# Tuning a nanobody against a Bacteroidota response regulator

The target is a response regulator transcription factor from Bacteroidota, possibly just one domain of it: LQKILFSPEAKVKNIPRLTQREQEVLKLVSEGATTAVIAKQLFISPQTVETHRHNLMQKFRVSNSASLIKKAGEYGML

The starting nanobody, numbered sequentially rather than by an antibody scheme: QVQLVESGGGLVQAGGSLRLSCAASGRTFLLSAMGWFRQAQGKEREFVATIRLSDGNTYYTNSVKGRFTISRDDATNTVYLQMNSLKPEDTAIYYCAASLFARPGLLLSQEAYLYWGQGTQVTVSS

The predicted pose of the binder on its target:
């Protein structure tokens, strides 16, 4: 079972639970990587990367990568 | 995919020293912190020490401060735990762990660490 990252900050209590792949994709998105770059670096298809990006956006309740990065940063994850 | 391999455990008399090593391989560019946890028989796994890879800052649990030193070799993706003045209560399985994220409040919690080694036994006899 994968460990889920939680922020220790008192005001952040409902941190989304991420799979290992989602955490890796989030890290690379936060560094500005495109879907194609992420796919190459993780040895998965671009379609699989887009699925992980979609799942991340749903879990964080955001609709784009800039908002995803901002929200993840607010949770102390970045 | 990151793989962590520990070495250097063993049996040592109280007051002695050991140096543990943890070699990281695979997609090590993803890592932001590497550290050590330990689990004594019958107890929960607890934080020992960690190093933030961007700046080399180190963090220790109170019971090991002044006795243990975490360090890294920038060239080899290897982190070390130098353990001096060992006590019987240091007896445990020591696990290397690595995290994608390096926020200081997260580095003390095992939930922040995504990758784990298989562990190496350290036994300190009185």
């Amino acid at each position: 079972l994968q460990k889920i990252l939680f922020s220790p900050e008192a005001k952040v209590k409902n941190i989304p639970r991420l799979t290992q792949r989602e955490q890796e994709v989030l890290k690379l998105v936060s560094e500005g990587a495109t879907t194609a770059v992420i796919a190459k670096q993780l040895f998965i298809s671009p379609q699989t990367v887009e699925t992980h990006r979609h799942n991340l956006m749903q879990k964080f309740r955001v609709s784009n990568s800039a908002s995803l990065i901002k929200k993840a940063g607010e949770y102390g994850m970045l | 995919q990151v793989q962590l391999v520990e070495s250097g455990g063993g049996l040592v008399q109280a007051g002695g020293s050991l140096r543990l090593s943890c070699a990281a391989s695979g997609r090590t560019f993803l890592l932001s912190a590497m550290g050590w946890f330990r689990q004594a028989q019958g107890k929960e796994r607890e934080f020992v020490a960690t190093i933030r890879l961007s700046d080399g800052n180190t963090y220790y649990t109170n019971s090991v401060k002044g006795r243990f030193t975490i360090s890294r070799d920038d060239a080899t993706n290897t982190v070390y735990l130098q353990m001096n003045s060992l006590k019987p209560e240091d007896t445990a399985i020591y696990y290397c762990a690595a995290s994608l994220f390096a926020r200081p409040g997260l580095l003390l919690s095992q939930e922040a660490y995504l990758y784990w080694g298989q562990g190496t036994q350290v036994t300190v006899s009185s």

All structures and effects on binding here are computed estimates, untested by experiment.

## CDR3 and the target's C-terminal tail

Predicted affinity after R103G, in the binder's CDR3, stands far above that of the starting design. With arginine, the nanobody cannot be placed reliably on the target. With glycine, its backbone hydrogen-bonds to the backbone of target M77. Glycine's small size and flexibility probably let the chains draw close. This mutant becomes the parent sequence, the best design so far and the base for further swaps.

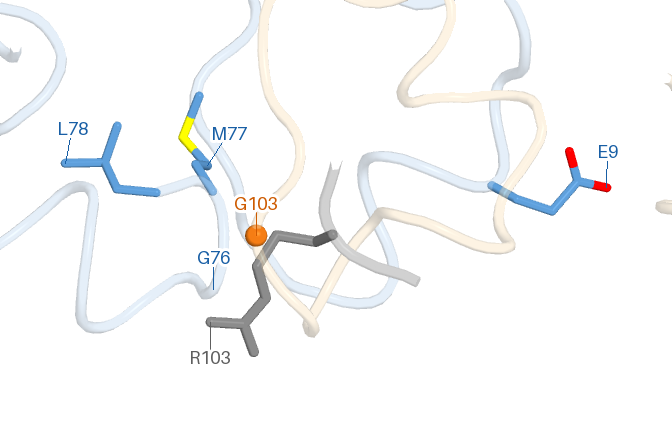
R103G beside target G76, M77 and L78, with the old side chain in gray, the new in orange and target residues in blue. Here and below, any dashes link polar atoms that lie close in one sampled model; the text goes by what most predictions agree on, which may be fewer bonds.

In the presence of L106I+L107K, modeled binding appears about the same, so the parent sequence stays. The pose shifts, but isoleucine rests on target M77 as leucine does. Position 107 goes from no lasting contact to a faint brush with target Q2, suggesting it has little at stake.

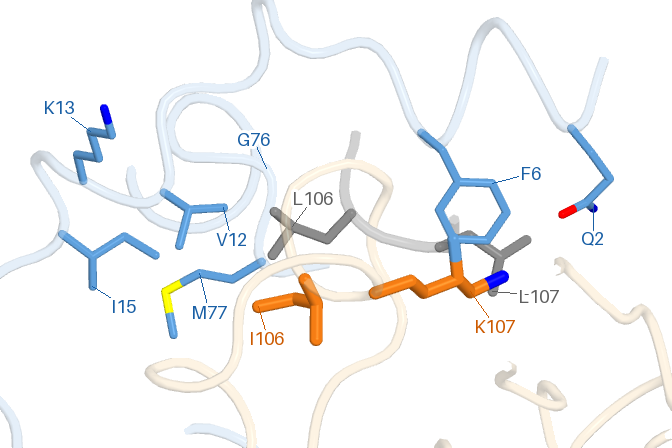
L106I+L107K with target residues including Q2, I15 and M77.

## CDR1 and CDR3 along the target's helices

Carrying F29P+L100W, the nanobody is predicted to be a far weaker binder than the parent sequence. In the parent, F29 of CDR1 lies against target Q41, and L100 of CDR3 against target Q23 and E24. The mutant has no dependable placement. Proline may distort CDR1, or tryptophan may crowd the helix.

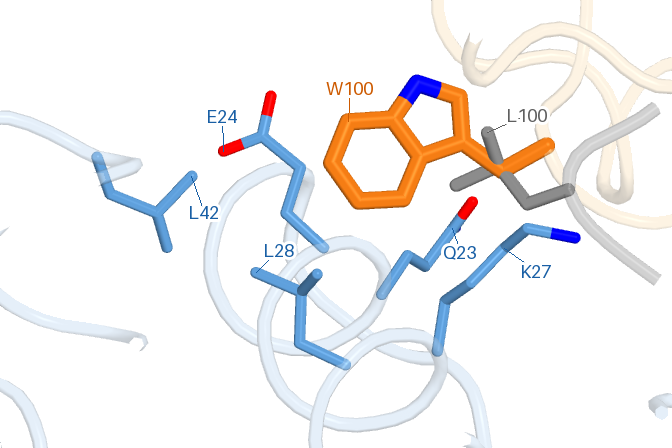
L100W near target Q23, E24 and K27.

The L30F+G103S mutant is expected to be much less able to bind. The parent's L30, in CDR1, nestles against target E24 and L28 while G103 bonds to the tail, but the mutant finds no convincing fit. Both swaps add bulk where room may be scarce, and either could be responsible.

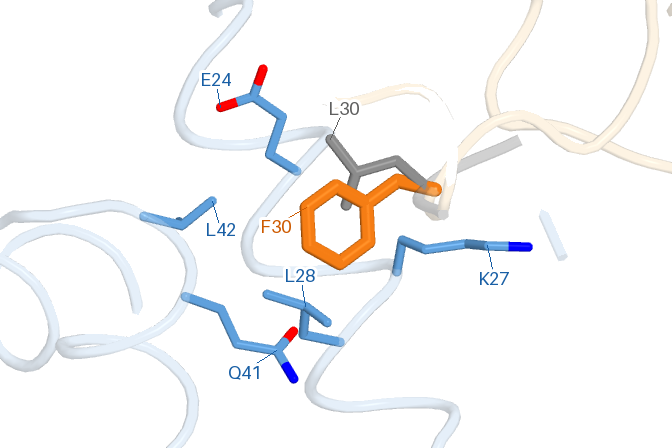
L30F among target E24, L28 and L42.

With F29S+L114D, the modeled binder grips the target far worse, and its position becomes uncertain. Serine removes the ring that meets target Q41, while aspartate puts a charge where CDR3's L114 leans on target Q20. Lost nonpolar packing is a plausible cause.

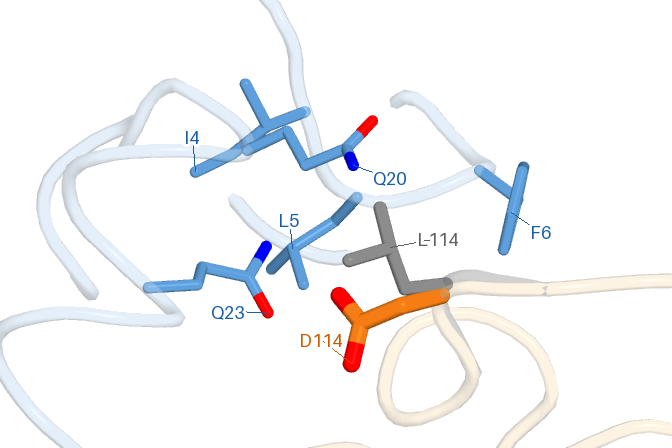
L114D laid onto the parent's pose, near target Q20 and Q23.

Carrying F101S+P104K, the binder is predicted to attach far less firmly. In the parent's CDR3, F101 sits among target Q23, L26, K27, M77 and L78, whereas P104 only grazes target G76 and L78. No trustworthy complex emerges for the mutant. Losing a ring that bridges helix and tail looks costly, though the lysine may contribute too.

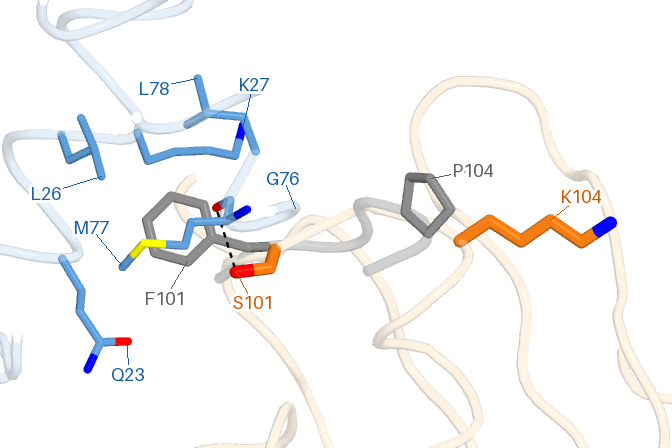
F101S+P104K with target Q23, L26, K27 and G76 through L78.

Computed affinity after S32T+L114F stands far below that of the parent sequence. The parent's S32, in CDR1, hydrogen-bonds to target K27, and L114 touches target Q20. The mutant has no clear docking position. Each swap keeps the broad chemistry but adds volume, so one or both sites may be tight.

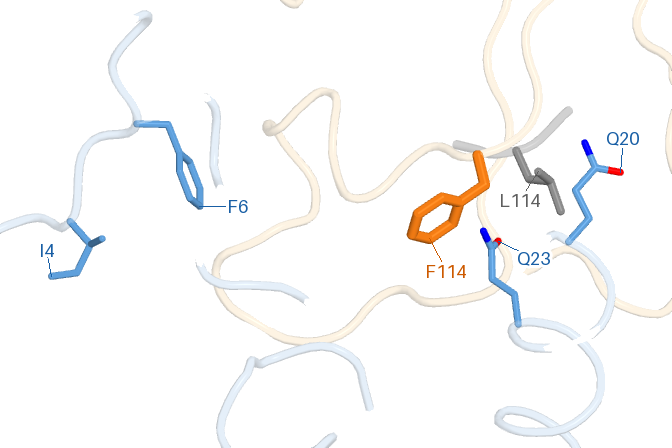
L114F beside target F6, Q20 and Q23.

## The CDR3 residues around target G76

In the presence of G105N+L106M, predicted binding appears enhanced. Where G105 only skims target G76, asparagine settles against it, adding a backbone-to-backbone hydrogen bond there and a hydrogen bond to the backbone of target Y75. Methionine preserves leucine's contact with target M77, and binder P104 now rests on G76. The new bonds point toward N105, but neither swap is tested alone. Both enter the parent sequence.

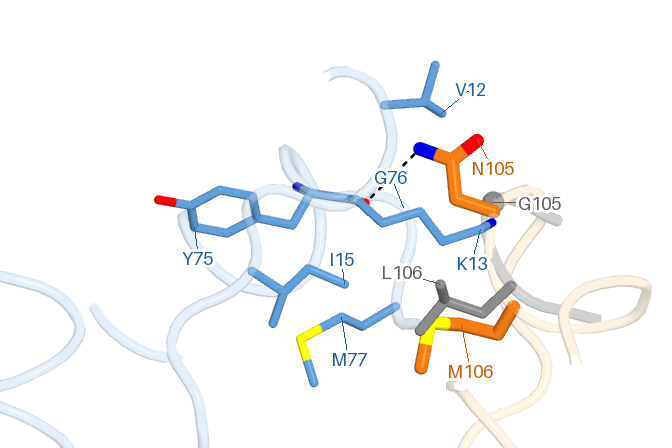
G105N+L106M with target I15, Y75, G76 and M77.

Carrying G103R+P104G, the nanobody is computed to be a much weaker binder. Arginine lies against target G76 in place of glycine's backbone bond to M77, and position 104 loses its hold on G76. The pose shifts: binder R27 bonds to the backbone of target Q41 and N105 reaches target F6, but F101 leaves target Q23 and N105 gives up its bonds to Y75 and G76. This fits the earlier preference for glycine at 103, although removing proline may also loosen the loop.

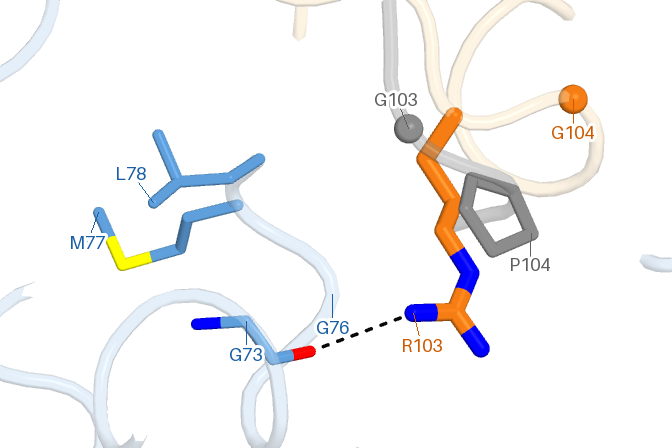
G103R+P104G next to target G76, M77 and L78.

## The patches around target L42 and V12

The R27F+E111L mutant is predicted to be better able to bind. Binder R27, in CDR1, touches target L42 and bonds to its backbone, but sits near the likewise positive target R21. Phenylalanine gives up that bond, sheds the charge and lies against target L42 and F43.

In CDR3, E111 has no stable partner, whereas leucine meets target V12 and K13. Binder N105 also gains contact with target K11, and L114 with target Q23. Less repulsion and more nonpolar packing could both help, and the pair joins the parent sequence.

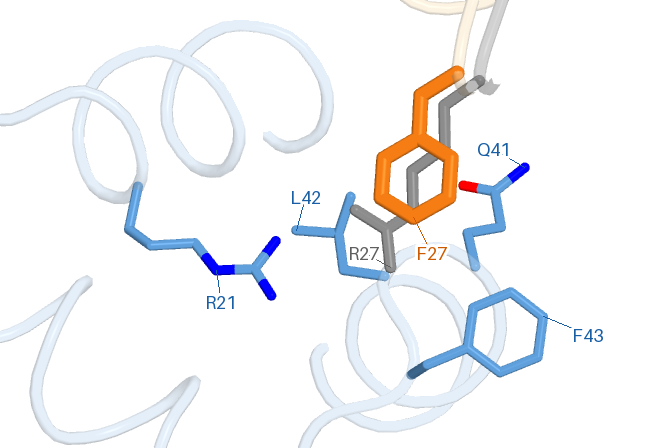
R27F with target R21, L42 and F43.

With L30R+A112I, the binder is expected to grip far worse. L30 fits against target E24, L28 and L42, while arginine merely brushes target K27 and E31. Binder F27 loses target L42 and F43, and F29 trades target Q41 for E24. Isoleucine firms up alanine's glancing contact with target V12, which M106 also reaches, but this apparently cannot offset the disruption of CDR1.

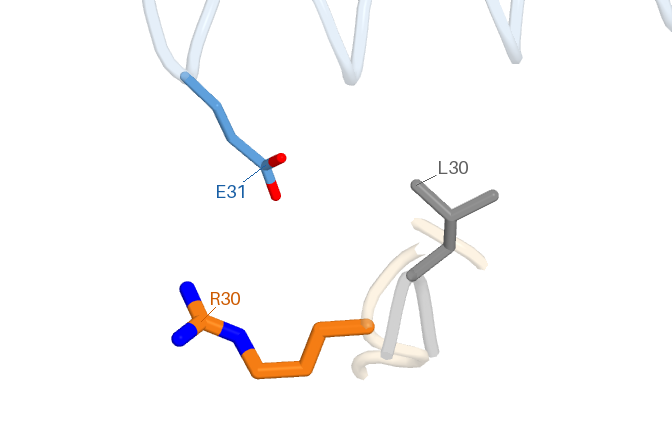
L30R near target E31, with the parent laid onto the mutant's pose.

## CDR3 between helix and tail

Carrying P104L, the modeled binder attaches less firmly. Proline rests on target G76, but leucine hardly reaches it, and neighboring N105 loses its hydrogen bonds to target Y75 and G76. Proline's rigid ring probably helps shape this stretch of the loop.

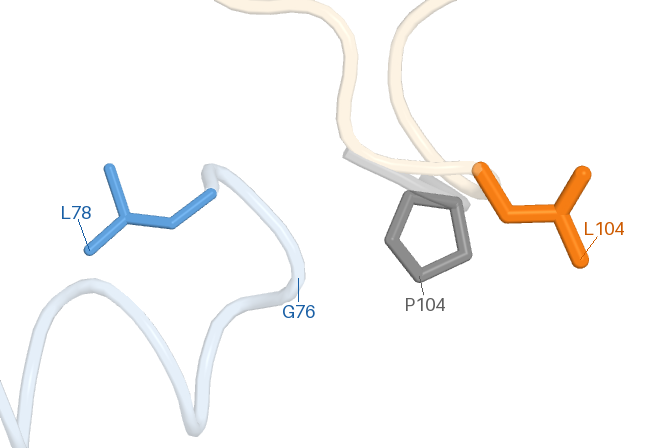
P104L beside target G76 and L78.

Predicted affinity after S99T+F101W stands above that of the parent sequence. Neither residue at 99 makes lasting contact with the target. Tryptophan keeps phenylalanine's packing against target Q23, L26, K27, M77 and L78 and adds a hydrogen bond to Q23, something a phenyl ring cannot offer. Nearby, binder L100 gains target K27, A102 pairs backbones with target M77, and N105 reaches target P8.

P104's contact with target G76 and N105's bonds to the tail disappear, so those interactions seem replaceable. Tryptophan is the likelier contributor, but an indirect effect of threonine remains possible. Both swaps are carried forward.

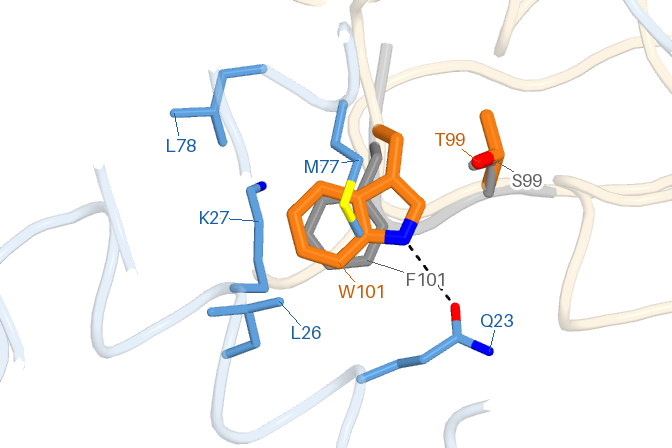
S99T+F101W with target Q23, L26, K27, M77 and L78.

## Contacts around target E24, Q41 and the tail

In the presence of L30M+N105Q, computed binding appears diminished. Methionine retains leucine's contacts with target E24 and L28 and adds L42, while glutamine keeps asparagine's contact with target K11 but loses P8. That loss, or the cost of ordering more flexible side chains, may matter, but the contacts do not settle it.

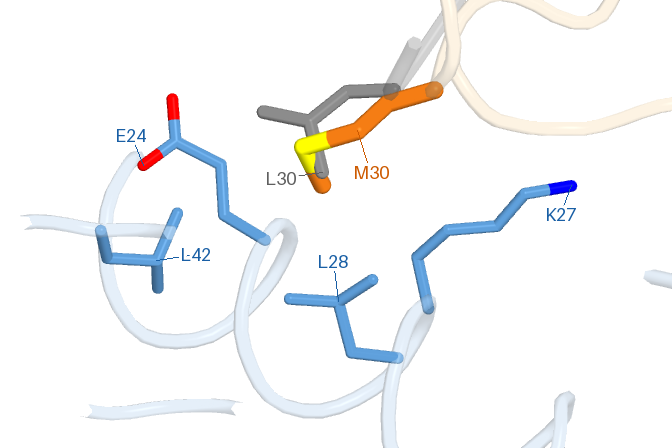
L30M among target E24, L28 and L42.

Carrying G103V+Y115G, the nanobody is expected to be a far weaker binder. The parent's G103 now pairs backbones with target M77 and L78, and Y115 in CDR3 hydrogen-bonds to target E24. The mutant cannot be positioned with any certainty. Branched valine may obstruct the backbone pairing, and glycine at 115 removes the tyrosine side chain altogether.

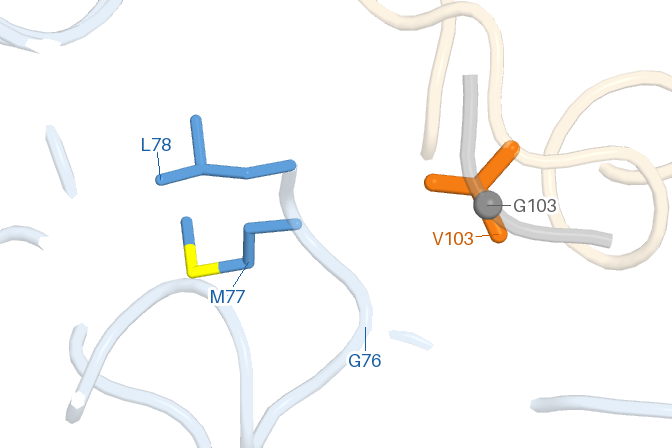
G103V next to target G76, M77 and L78.

The F29Q mutant is predicted to be less able to bind. Phenylalanine leans on target Q41, whereas glutamine finds no consistent partner. Binder F27 exchanges target F43 for Q41, and L30 picks up target K27. The ring at 29 may therefore help position its neighbors as well as make its own contact.

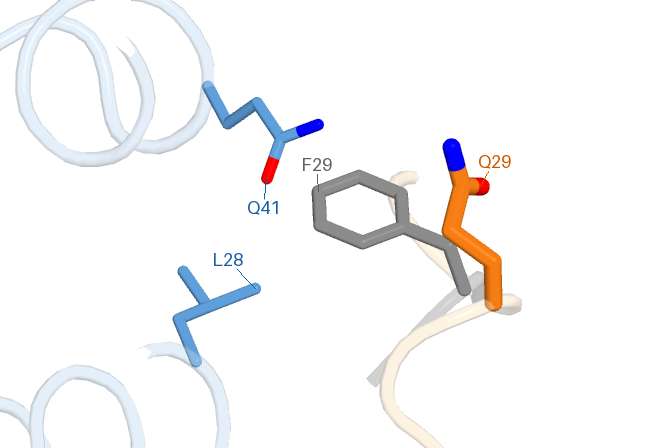
F29Q with target L28 and Q41.

With S32A+L100P, the modeled binder grips far worse and has no well-defined pose. Alanine lacks the hydroxyl of S32, which bonds to target K27. Proline replaces a leucine spanning target Q23, E24 and K27, and may also bend the backbone beside W101. Either swap could account for the drop.

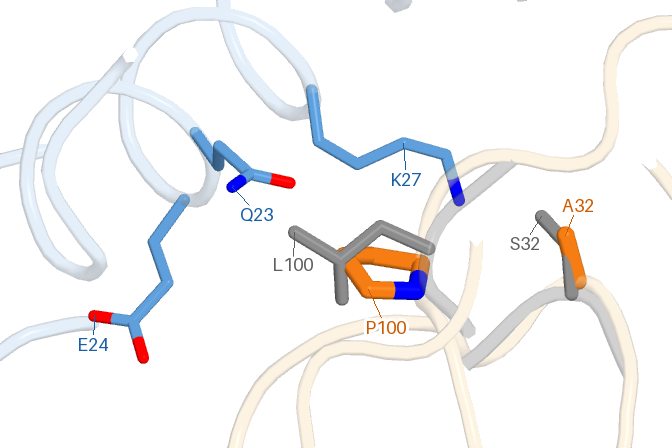
S32A+L100P laid onto the parent's pose, near target Q23, E24 and K27.

## The whole interface

The best design carries R27F+S99T+F101W+G105N+L106M+E111L along with R103G. Its interface is modeled with confidence, and its predicted binding is far better than that of the starting nanobody.

Its sequence: QVQLVESGGGLVQAGGSLRLSCAASGFTFLLSAMGWFRQAQGKEREFVATIRLSDGNTYYTNSVKGRFTISRDDATNTVYLQMNSLKPEDTAIYYCAATLWAGPNMLLSQLAYLYWGQGTQVTVSS

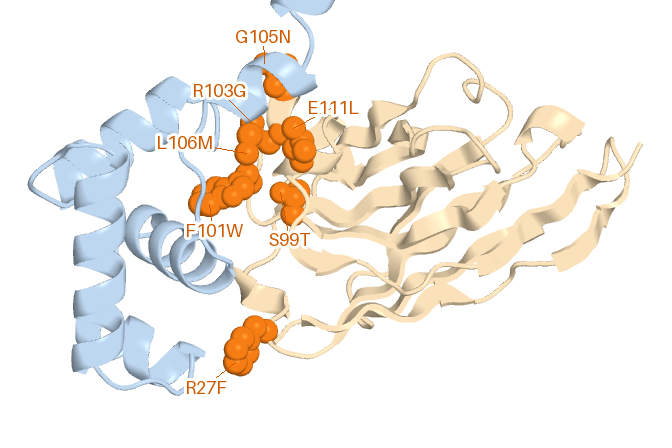
The final complex, with the target in pale blue, the binder in pale orange and side chains that differ from the start as orange spheres.

The predictions favor a CDR3 that joins the target's Q23 to K27 helical stretch to its tail. That means a large aromatic at binder position 101, tryptophan in the best design, with leucine at 100. Glycine at 103 allows backbone pairing with target M77 and L78, and proline at 104 seems to support the loop. Asparagine at 105, methionine at 106 and leucine at 111 extend the interface toward target P8 through I15, though each is supported only as part of a pair.

In CDR1, the predictions favor phenylalanines at 27 and 29 and leucine at 30, covering target L28 and Q41 through F43. They also favor keeping binder S32 and Y115 for hydrogen bonds to target K27 and E24, and L114 against target Q20 and Q23.

The clearest things to avoid, each predicted to weaken binding on its own, are arginine at 103, leucine at 104 and glutamine at 29. Paired swaps also cast doubt on other side chains at 103, a small residue at 101, proline at 29 or 100, and charge or extra bulk at 30 or 114.